Client: The target is Imm1, an immunity protein from Streptomyces, possibly just one domain of it. Its sequence is: MSVVWAATALETGWFSGLERHSTVQDLEAHIKALRTGFDQGYLEIRRPDGDLPYLALGFKADRAVLHLFDNSGGVSLRVGDDPAAADAEVEVLIMDELHAFTGDFALFVDRAWSIVHDFAQTGTCGELGDWYEL

The starting design is a 78-residue minibinder: MSREDELYRYAEELMEFLMREYDALVAAGYDPDDIEEVMEELLEEYRASGRMPPLYVIKFELRRRLRKLRREWEEENR

Folding the sequences together gives this model.
């Protein structure tokens, strides 16, 4: 299964936006390396068949925020799965800057990865959860 | 309170944001003429649709379009 993605570079810690074409397993390995090496990262993921939809995954420590850029040009935030975190601000990496979000949109990184994996496999994953339109 | 007041405030913030992003994108190696063209296209699209997403979202879209334009140029000049 092929994916197209850009990510924080393991060598520099900077996001260049350079797209890579690989297996999903290569993408997973890159995320794991970012977690081990920098404890934060930012990635943009799409399928090879078009520029949209795509997911933007930003994380720091074990928390993540996920944006969906849909076929109509709309942007949404994935509503978080952890209501206990709803009253806490989280910061995640967006490109090269930490950006604050309310806990309403916080995911655990492993959960965010499972959503990305499902997206890569199905293209839409109609059951990706609840999305808050921006 | 009025929708016009909100749009005016947003327009000021957007212009400051775009000035900063222009400088950052030139520093990142993007062609200034392409940056200006894409910014103008995005503003017209947002104006025509009546939707004004948060500023950091506009940053996403701006960078994505510039990457696509760069890819197309590279493919044409191989």
């Amino acid at each position: 299964m092929s994916v197209v993605w850009a990510a924080t570079a393991l060598e520099t810690g900077w996001f260049s936006g350079l797209e890579r074409h690989s297996t999903v397993q290569d993408l997973e390995a890159h995320i794991k390396a970012l977690r081990t090496g920098f404890d934060q990262g930012y990635l943009e993921i799409r399928r090879p068949d078009g520029d949209l939809p795509y997911l933007a995954l930003g994380f720091k420590a074990d928390r993540a925020v996920l944006h969906l850029f849909d076929n109509s040009g709309g942007v949404s935030l994935r509503v978080g799965d952890d209501p206990a975190a709803a009253d806490a601000e989280v910061e995640v990496l967006i490109m090269d800057e930490l950006h604050a979000f309310t806990g309403d949109f916080a995911l655990f990184v492993d959960r965010a990865w499972s959503i990305v994996h499902d997206f890569a496999q199905t293209g839409t994953c109609g059951e990706l959860g609840d999305w808050y339109e921006l | 309170m009025s929708r016009e007041d909100e749009l005016y405030r947003y327009a000021e913030e957007l212009m400051e944001f775009l000035m900063r992003e222009y400088d950052a994108l030139v520093a990142a190696g993007y062609d200034p003429d392409d940056i200006e063209e894409v910014m103008e296209e995005l503003l017209e699209e947002y104006r025509a649709s009546g939707r004004m997403p948060p500023l950091y979202v506009i940053k996403f879209e701006l960078r994505r379009r510039l990457r696509k334009l760069r890819r197309e140029w590279e493919e044409e000049n191989r």

What is the site like?

Consultant: It consists of beta strands and adjoining loops, mixing aromatic, aliphatic and charged side chains. The binder meets it mainly with helix 3. Every structure and outcome here is computed, and none comes from an experiment. Each design alters the binder and is compared with the baseline, the best design so far.

Client: Take p.Arg67Lys. In helix 3, Arg67 lies against target Gly17 and forms a salt bridge with Glu44. Does binding improve?

Consultant: No, predicted binding is on a par, so the baseline stays. Lysine only grazes both partners, and binder Lys68 loses its packing against target Asp51. That salt bridge seems dispensable.

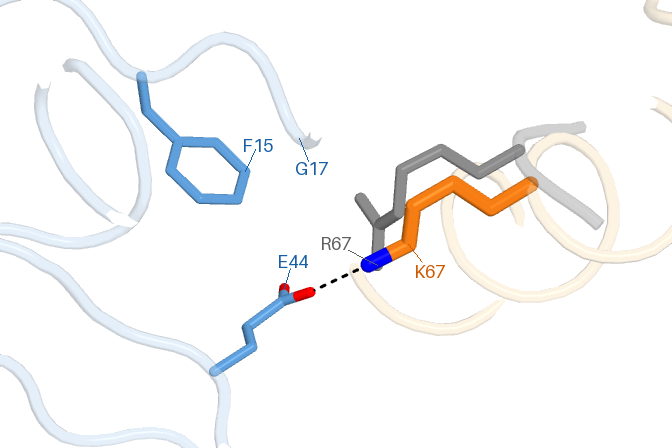
The p.Arg67Lys change beside target Phe15, Gly17 and Glu44, with the old side chain gray, the new one orange and target residues blue. Throughout, dashed lines are the polar contacts of just the one model drawn; some don't hold up in repeat predictions, and the text doesn't count them.

Client: Arg63, in the same helix, rests on target Met95. Does p.Arg63Ala hurt or help?

Consultant: It is predicted to help, and is carried forward. Alanine hardly reaches Met95, but binder Arg51 gains hydrogen bonds to target Ser72 and contact with Gly73. Removing a charge beside greasy methionine may be favorable, or the binder may settle differently.

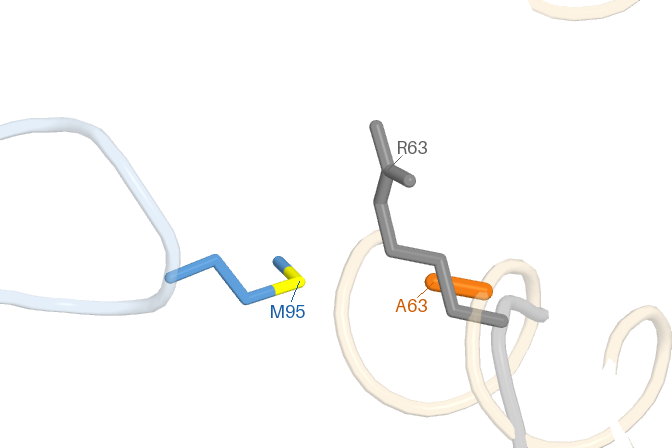
The p.Arg63Ala change beside target Met95.

Client: Lys59, also in helix 3, now just brushes target Met95 and Glu97. Is p.Lys59Arg a gain, a loss or neutral?

Consultant: Neutral in the predictions, and not kept. Arginine finds no lasting partner, so one long, flexible cation seems as good as another.

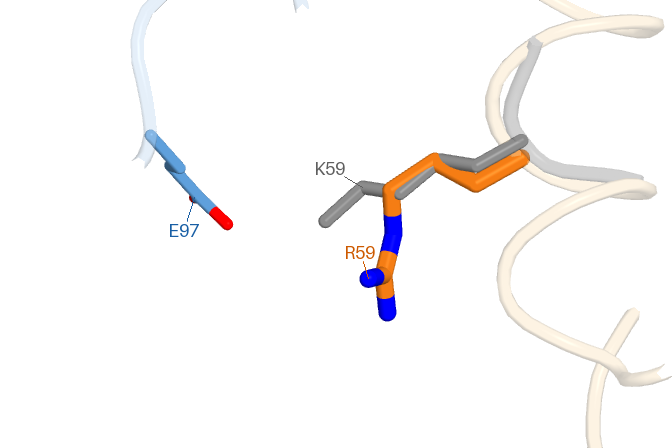
The p.Lys59Arg change beside target Glu97.

Client: Ala11, in helix 1, has no regular contact with the target. Does p.Ala11Gly improve on the baseline?

Consultant: No, computed binding is level, and alanine stays. Glycine makes no contact either. It generally weakens helices, but no cost is apparent here.

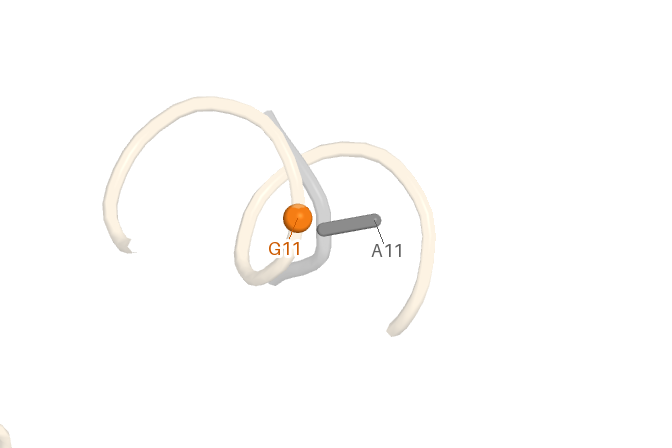
The p.Ala11Gly change, with no target residue close enough to draw.

Client: Next come p.Tyr30Phe and p.Phe60Met together. Loop residue Tyr30 has no target partner, while Phe60 in helix 3 nestles against target Tyr42, Ala56, His67, Phe69 and Ile94. Does the pair hurt or help?

Consultant: It helps predicted binding, and both changes enter the baseline. Phe30 stays out of contact, and Met60 keeps Tyr42, Phe69 and Ile94. Flexible methionine may fit this hydrophobic patch more comfortably than a rigid ring, but neither change is tried alone, so neither can claim the credit.

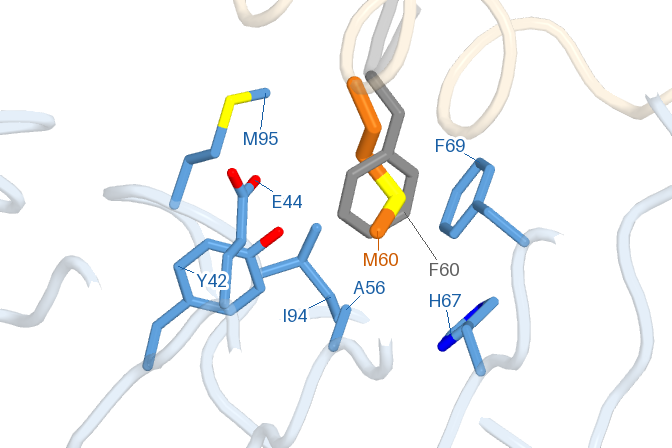
The p.Phe60Met change among target residues including Tyr42, Phe69 and Ile94.

Client: Val57, in helix 3, sits against target Phe69 and Val75. How would you label p.Val57Trp?

Consultant: A large predicted loss, so valine stays. Tryptophan touches the same partners and binder Lys59 gains contact with target Met95, but binder Arg51 loses its hold on the Ser72 backbone, Gly73 and Gly74. The bulky ring probably disturbs a close fit.

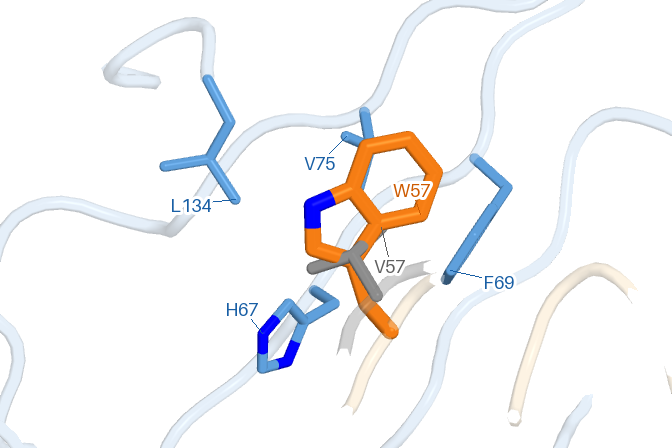
The p.Val57Trp change near target Phe69 and Val75.

Client: Lys68, further along that helix, touches target Asp51 and forms a salt bridge with it. Is binding better with p.Lys68Ile?

Consultant: No, it is predicted to be comparable, and lysine stays. Isoleucine still touches Asp51, without the charge pairing. Binder Arg51 sheds the same contacts as with Trp57, so their loss alone probably doesn't explain that design's large drop.

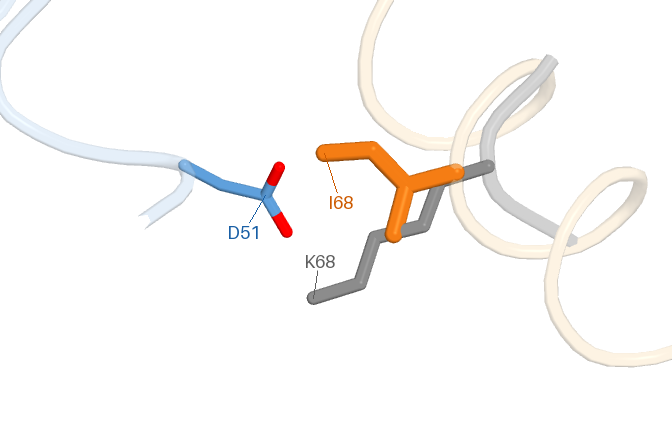
The p.Lys68Ile change beside target Asp51.

Client: Back to Lys59, which only skims target Met95. Does p.Lys59His hurt or help?

Consultant: It helps in the predictions, and joins the baseline. Histidine settles against Met95, and binder Arg71 gains packing with target Glu19. A compact, largely uncharged ring plausibly suits methionine better than lysine or arginine does.

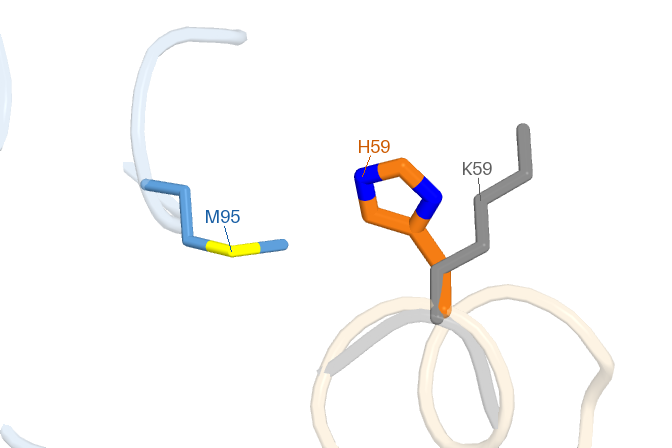
The p.Lys59His change beside target Met95.

Client: Now p.Tyr56Glu with p.Met60Ala, both in helix 3. Tyr56 hydrogen-bonds to target His67 and lies against it, His99 and Phe101; Met60 touches Tyr42, Phe69 and Ile94. Gain, loss or neutral?

Consultant: A large predicted loss, and both are dropped. The binder cannot be placed reliably, so its new contacts are unknown. Stripping away so much hydrophobic surface while adding a charge probably undermines the interface core, though this design cannot apportion the blame.

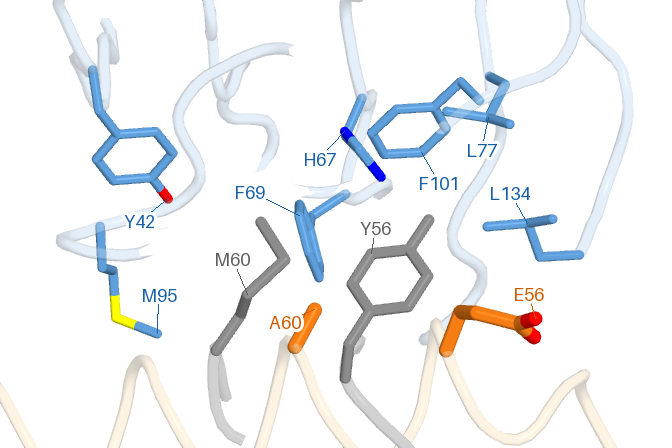
The p.Tyr56Glu and p.Met60Ala variant laid onto the earlier design's pose, near target Tyr42, His67, Phe69 and Phe101.

Client: What about p.Met60Gly alone, at that position against target Tyr42, Phe69 and Ile94? Does binding improve?

Consultant: No, predicted binding falls sharply, so methionine stays. Glycine merely grazes target Met95. Binder Glu61 gains a hydrogen bond to target Tyr54, while binder Arg67 leaves target Phe15. The hydrophobic patch presumably needs filling, and glycine may also loosen the helix.

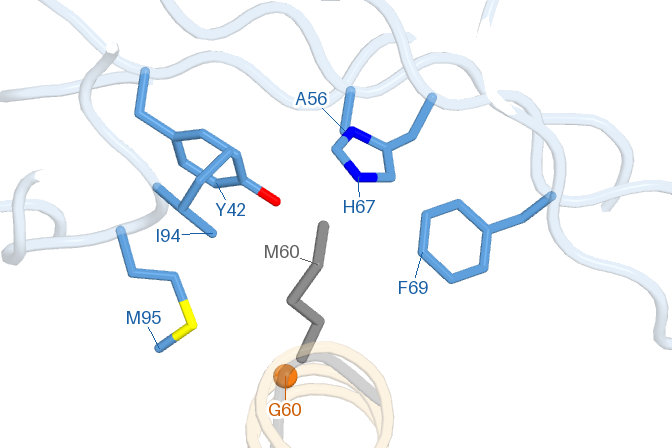
The p.Met60Gly change among target residues including Tyr42, Phe69, Ile94 and Met95.

Client: Binder loop residue Arg51 hydrogen-bonds to target Ser72, including its backbone, lies along Gly73 and Gly74, and forms a salt bridge with Glu133. Does p.Arg51Glu hurt or help?

Consultant: It hurts predicted binding badly, and is set aside. Glutamate loses those interactions and puts a negative charge near Glu133, where repulsion is likely. Binder Met60 gains contact with target Met95, apparently too little to compensate.

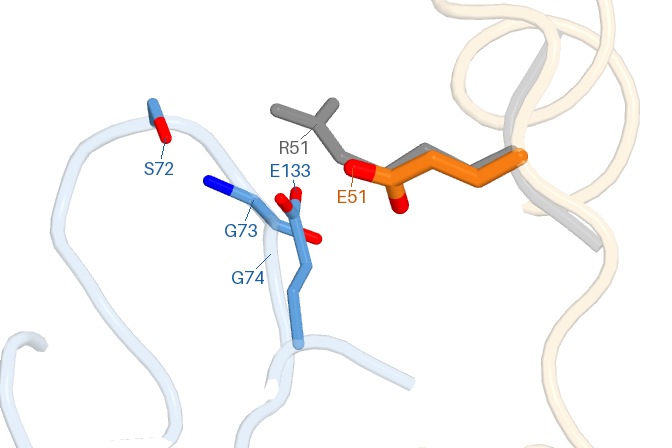
The p.Arg51Glu change beside target Ser72, Gly73, Gly74 and Glu133.

Client: Ala63, in helix 3, scarcely reaches target Met95. Which label fits p.Ala63Tyr?

Consultant: A predicted gain, making this the baseline. Tyrosine lies against Met95, and aromatic rings generally pair well with methionine's sulfur. It restores the contact arginine had without the charge, which could explain the order of all three residues.

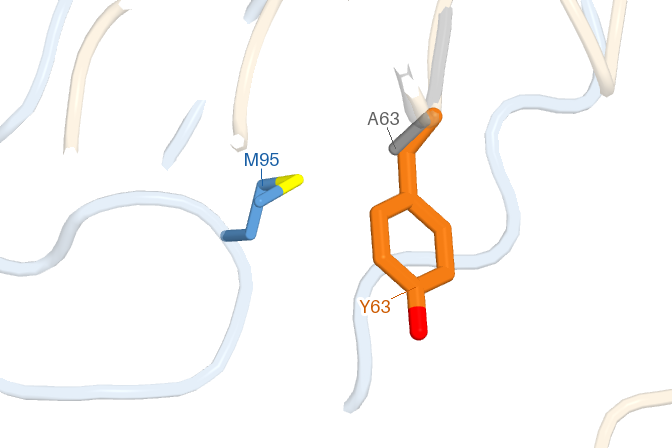
The p.Ala63Tyr change beside target Met95.

Client: Glu6, in helix 1, doesn't engage the target. Does p.Glu6Met improve binding?

Consultant: No, the prediction is much the same, and glutamate stays. Methionine finds no partner either, so its hydrophobic surface probably has nothing to offer here.

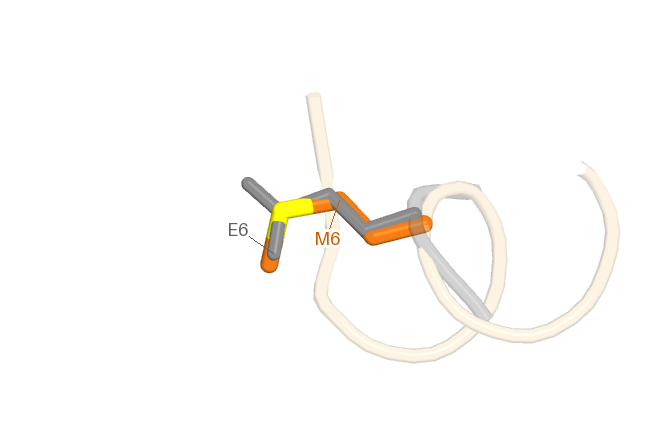
The p.Glu6Met change, with no target residue near enough to show.

Client: Consider p.Tyr56Gln, at the tyrosine that hydrogen-bonds to target His67 and also touches His99 and Phe101. Does it hurt or help?

Consultant: It is expected to hurt, so tyrosine stays. Glutamine keeps only His99. Although it can form hydrogen bonds, it seems to lack the reach and flat surface needed among these target rings.

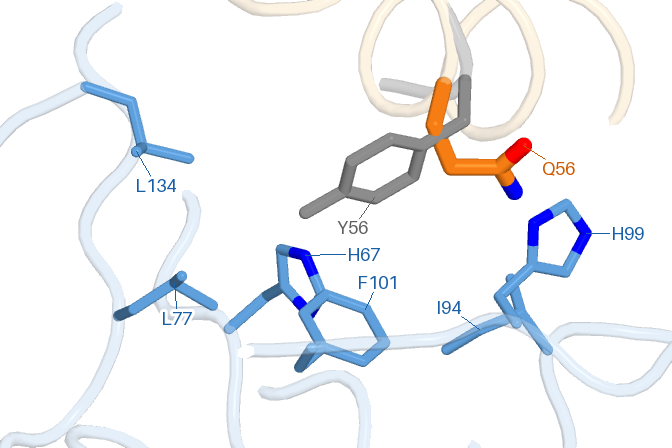
The p.Tyr56Gln change near target His67, His99 and Phe101.

Client: Met39, in helix 2, makes no lasting target contact. Is p.Met39Ile a gain, a loss or neutral?

Consultant: Neutral as modelled, and not adopted. Isoleucine also stays clear of the target, and this hydrophobic swap appears to be tolerated.

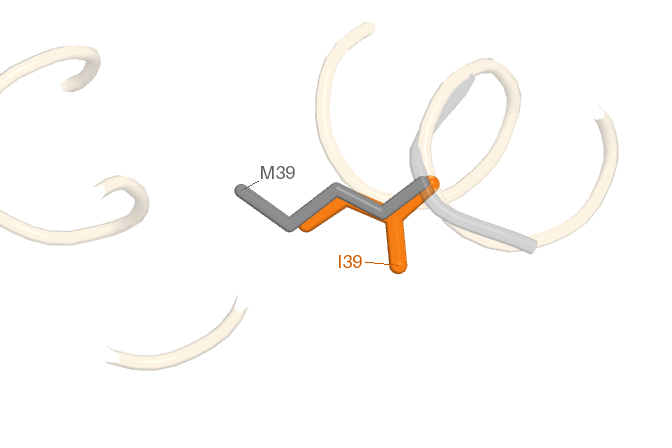
The p.Met39Ile change, with no target residue within drawing range.

Client: Here is p.Arg51Glu again, now on the baseline carrying Tyr63. Arg51 still engages target Ser72, Gly73, Gly74 and Glu133. Does binding improve?

Consultant: No, predicted binding declines steeply, and arginine stays. This time glutamate just brushes the glycines. Its side chain cannot donate arginine's hydrogen bonds or pair with Glu133, and Tyr63 does not appear to make up for that.

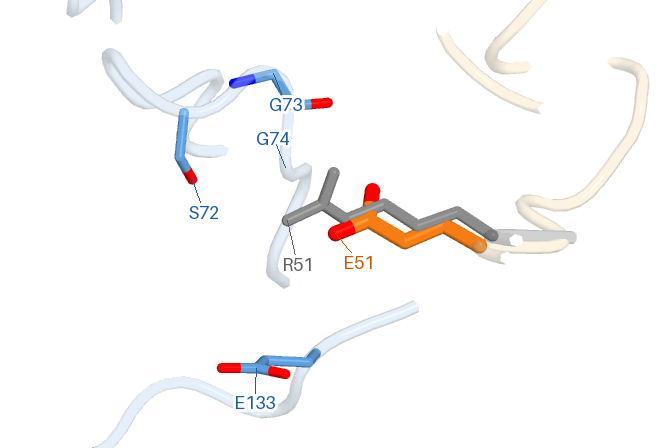
The p.Arg51Glu change in the Tyr63 design, beside target Ser72, Gly73, Gly74 and Glu133.

Client: Now p.Arg51Thr with p.Arg71His. Arg51 has those same partners. Arg71, in helix 3, hydrogen-bonds to the backbone of target Gly17, and lies against Glu19 in a salt bridge. Do they hurt or help?

Consultant: They hurt predicted binding, and neither is kept. Both new residues lose steady touch with the target, and binder Lys68 ends up near the like-charged target Arg46. Shorter side chains probably cannot replace the arginines' polar links, but their separate effects are unresolved.

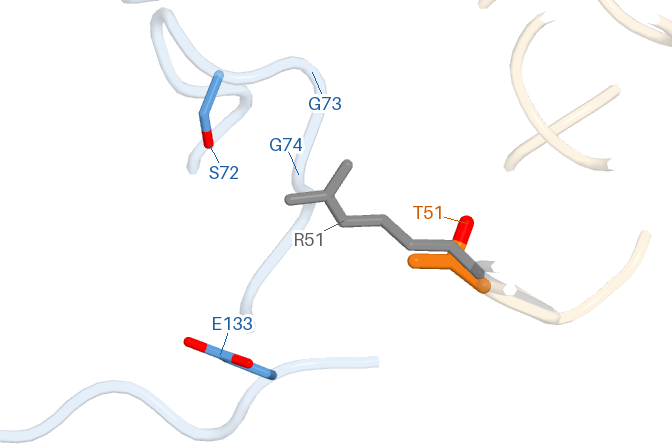
The p.Arg51Thr change beside target Ser72, Gly73, Gly74 and Glu133.

Client: Tyr46, in helix 2, lightly touches target Gly73. What is the label for p.Tyr46Ser?

Consultant: Neutral, by prediction, so the baseline holds. Serine loses that glancing contact, which presumably contributes little.

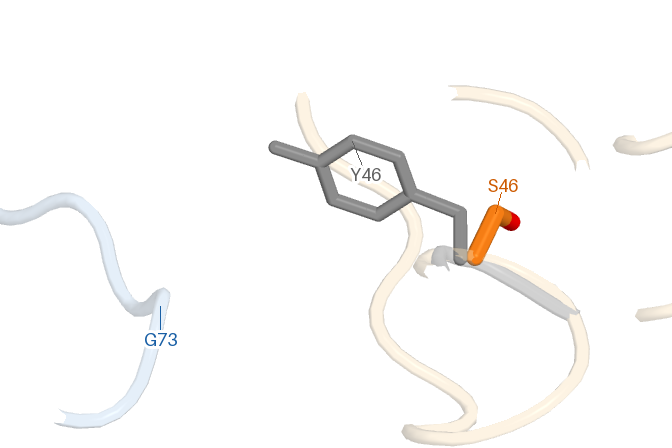
The p.Tyr46Ser change near target Gly73.

Client: And p.Tyr56Ser, replacing the ring that meets target His67, His99 and Phe101? Is binding better?

Consultant: No, computed binding is weaker, and tyrosine stays. Serine only skims His99, and binder Arg51 loses a hydrogen bond to target Ser72 and its salt bridge with Glu133. A hydroxyl on so short a side chain probably cannot reach His67 or replace the ring's packing.

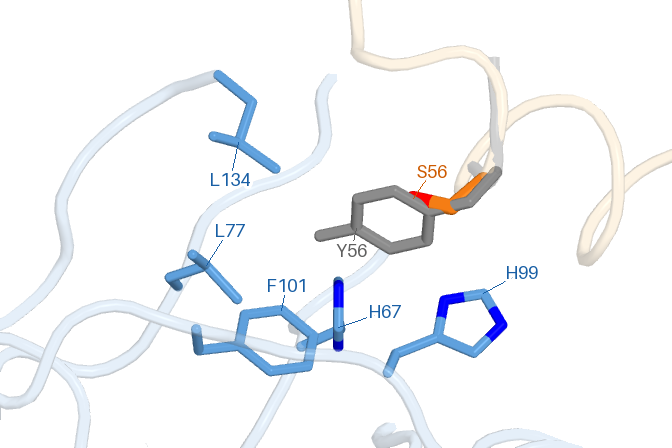
The p.Tyr56Ser change near target His67, His99 and Phe101.

Client: Which design comes out best overall?

Consultant: The one combining p.Tyr30Phe, p.Lys59His, p.Phe60Met and p.Arg63Tyr, the last reached through alanine. Its predicted binding is far better than the starting design's, and its interface is modelled with confidence. Its sequence is: MSREDELYRYAEELMEFLMREYDALVAAGFDPDDIEEVMEELLEEYRASGRMPPLYVIHMELYRRLRKLRREWEEENR

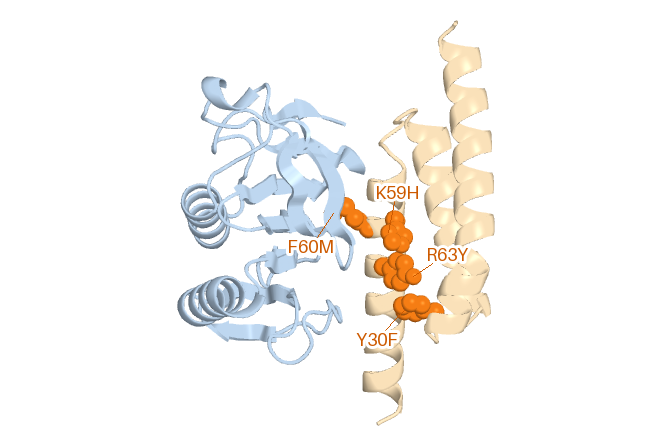
The whole final complex, with the target pale blue, the binder pale orange and side chains that differ from the start as orange spheres.

Client: So what does this target want from a binder?

Consultant: The predictions favor a hydrophobic core on helix 3: tyrosine at 56 to meet target His67, His99 and Phe101, compact valine at 57 against Phe69 and Val75, and a substantial nonpolar residue such as methionine at 60 against Tyr42, Phe69 and Ile94. Beside target Met95, they favor rings over long cations, with histidine at 59 and tyrosine at 63. At loop position 51 they favor arginine, reaching target Ser72 and Glu133. Binder Arg71 may help too, though it is never changed alone.

They disfavor glutamate at 51, glutamine or serine at 56, tryptophan at 57 and glycine at 60. The salt bridges tested at 67 and 68 look dispensable, and lone changes away from the interface make little predicted difference.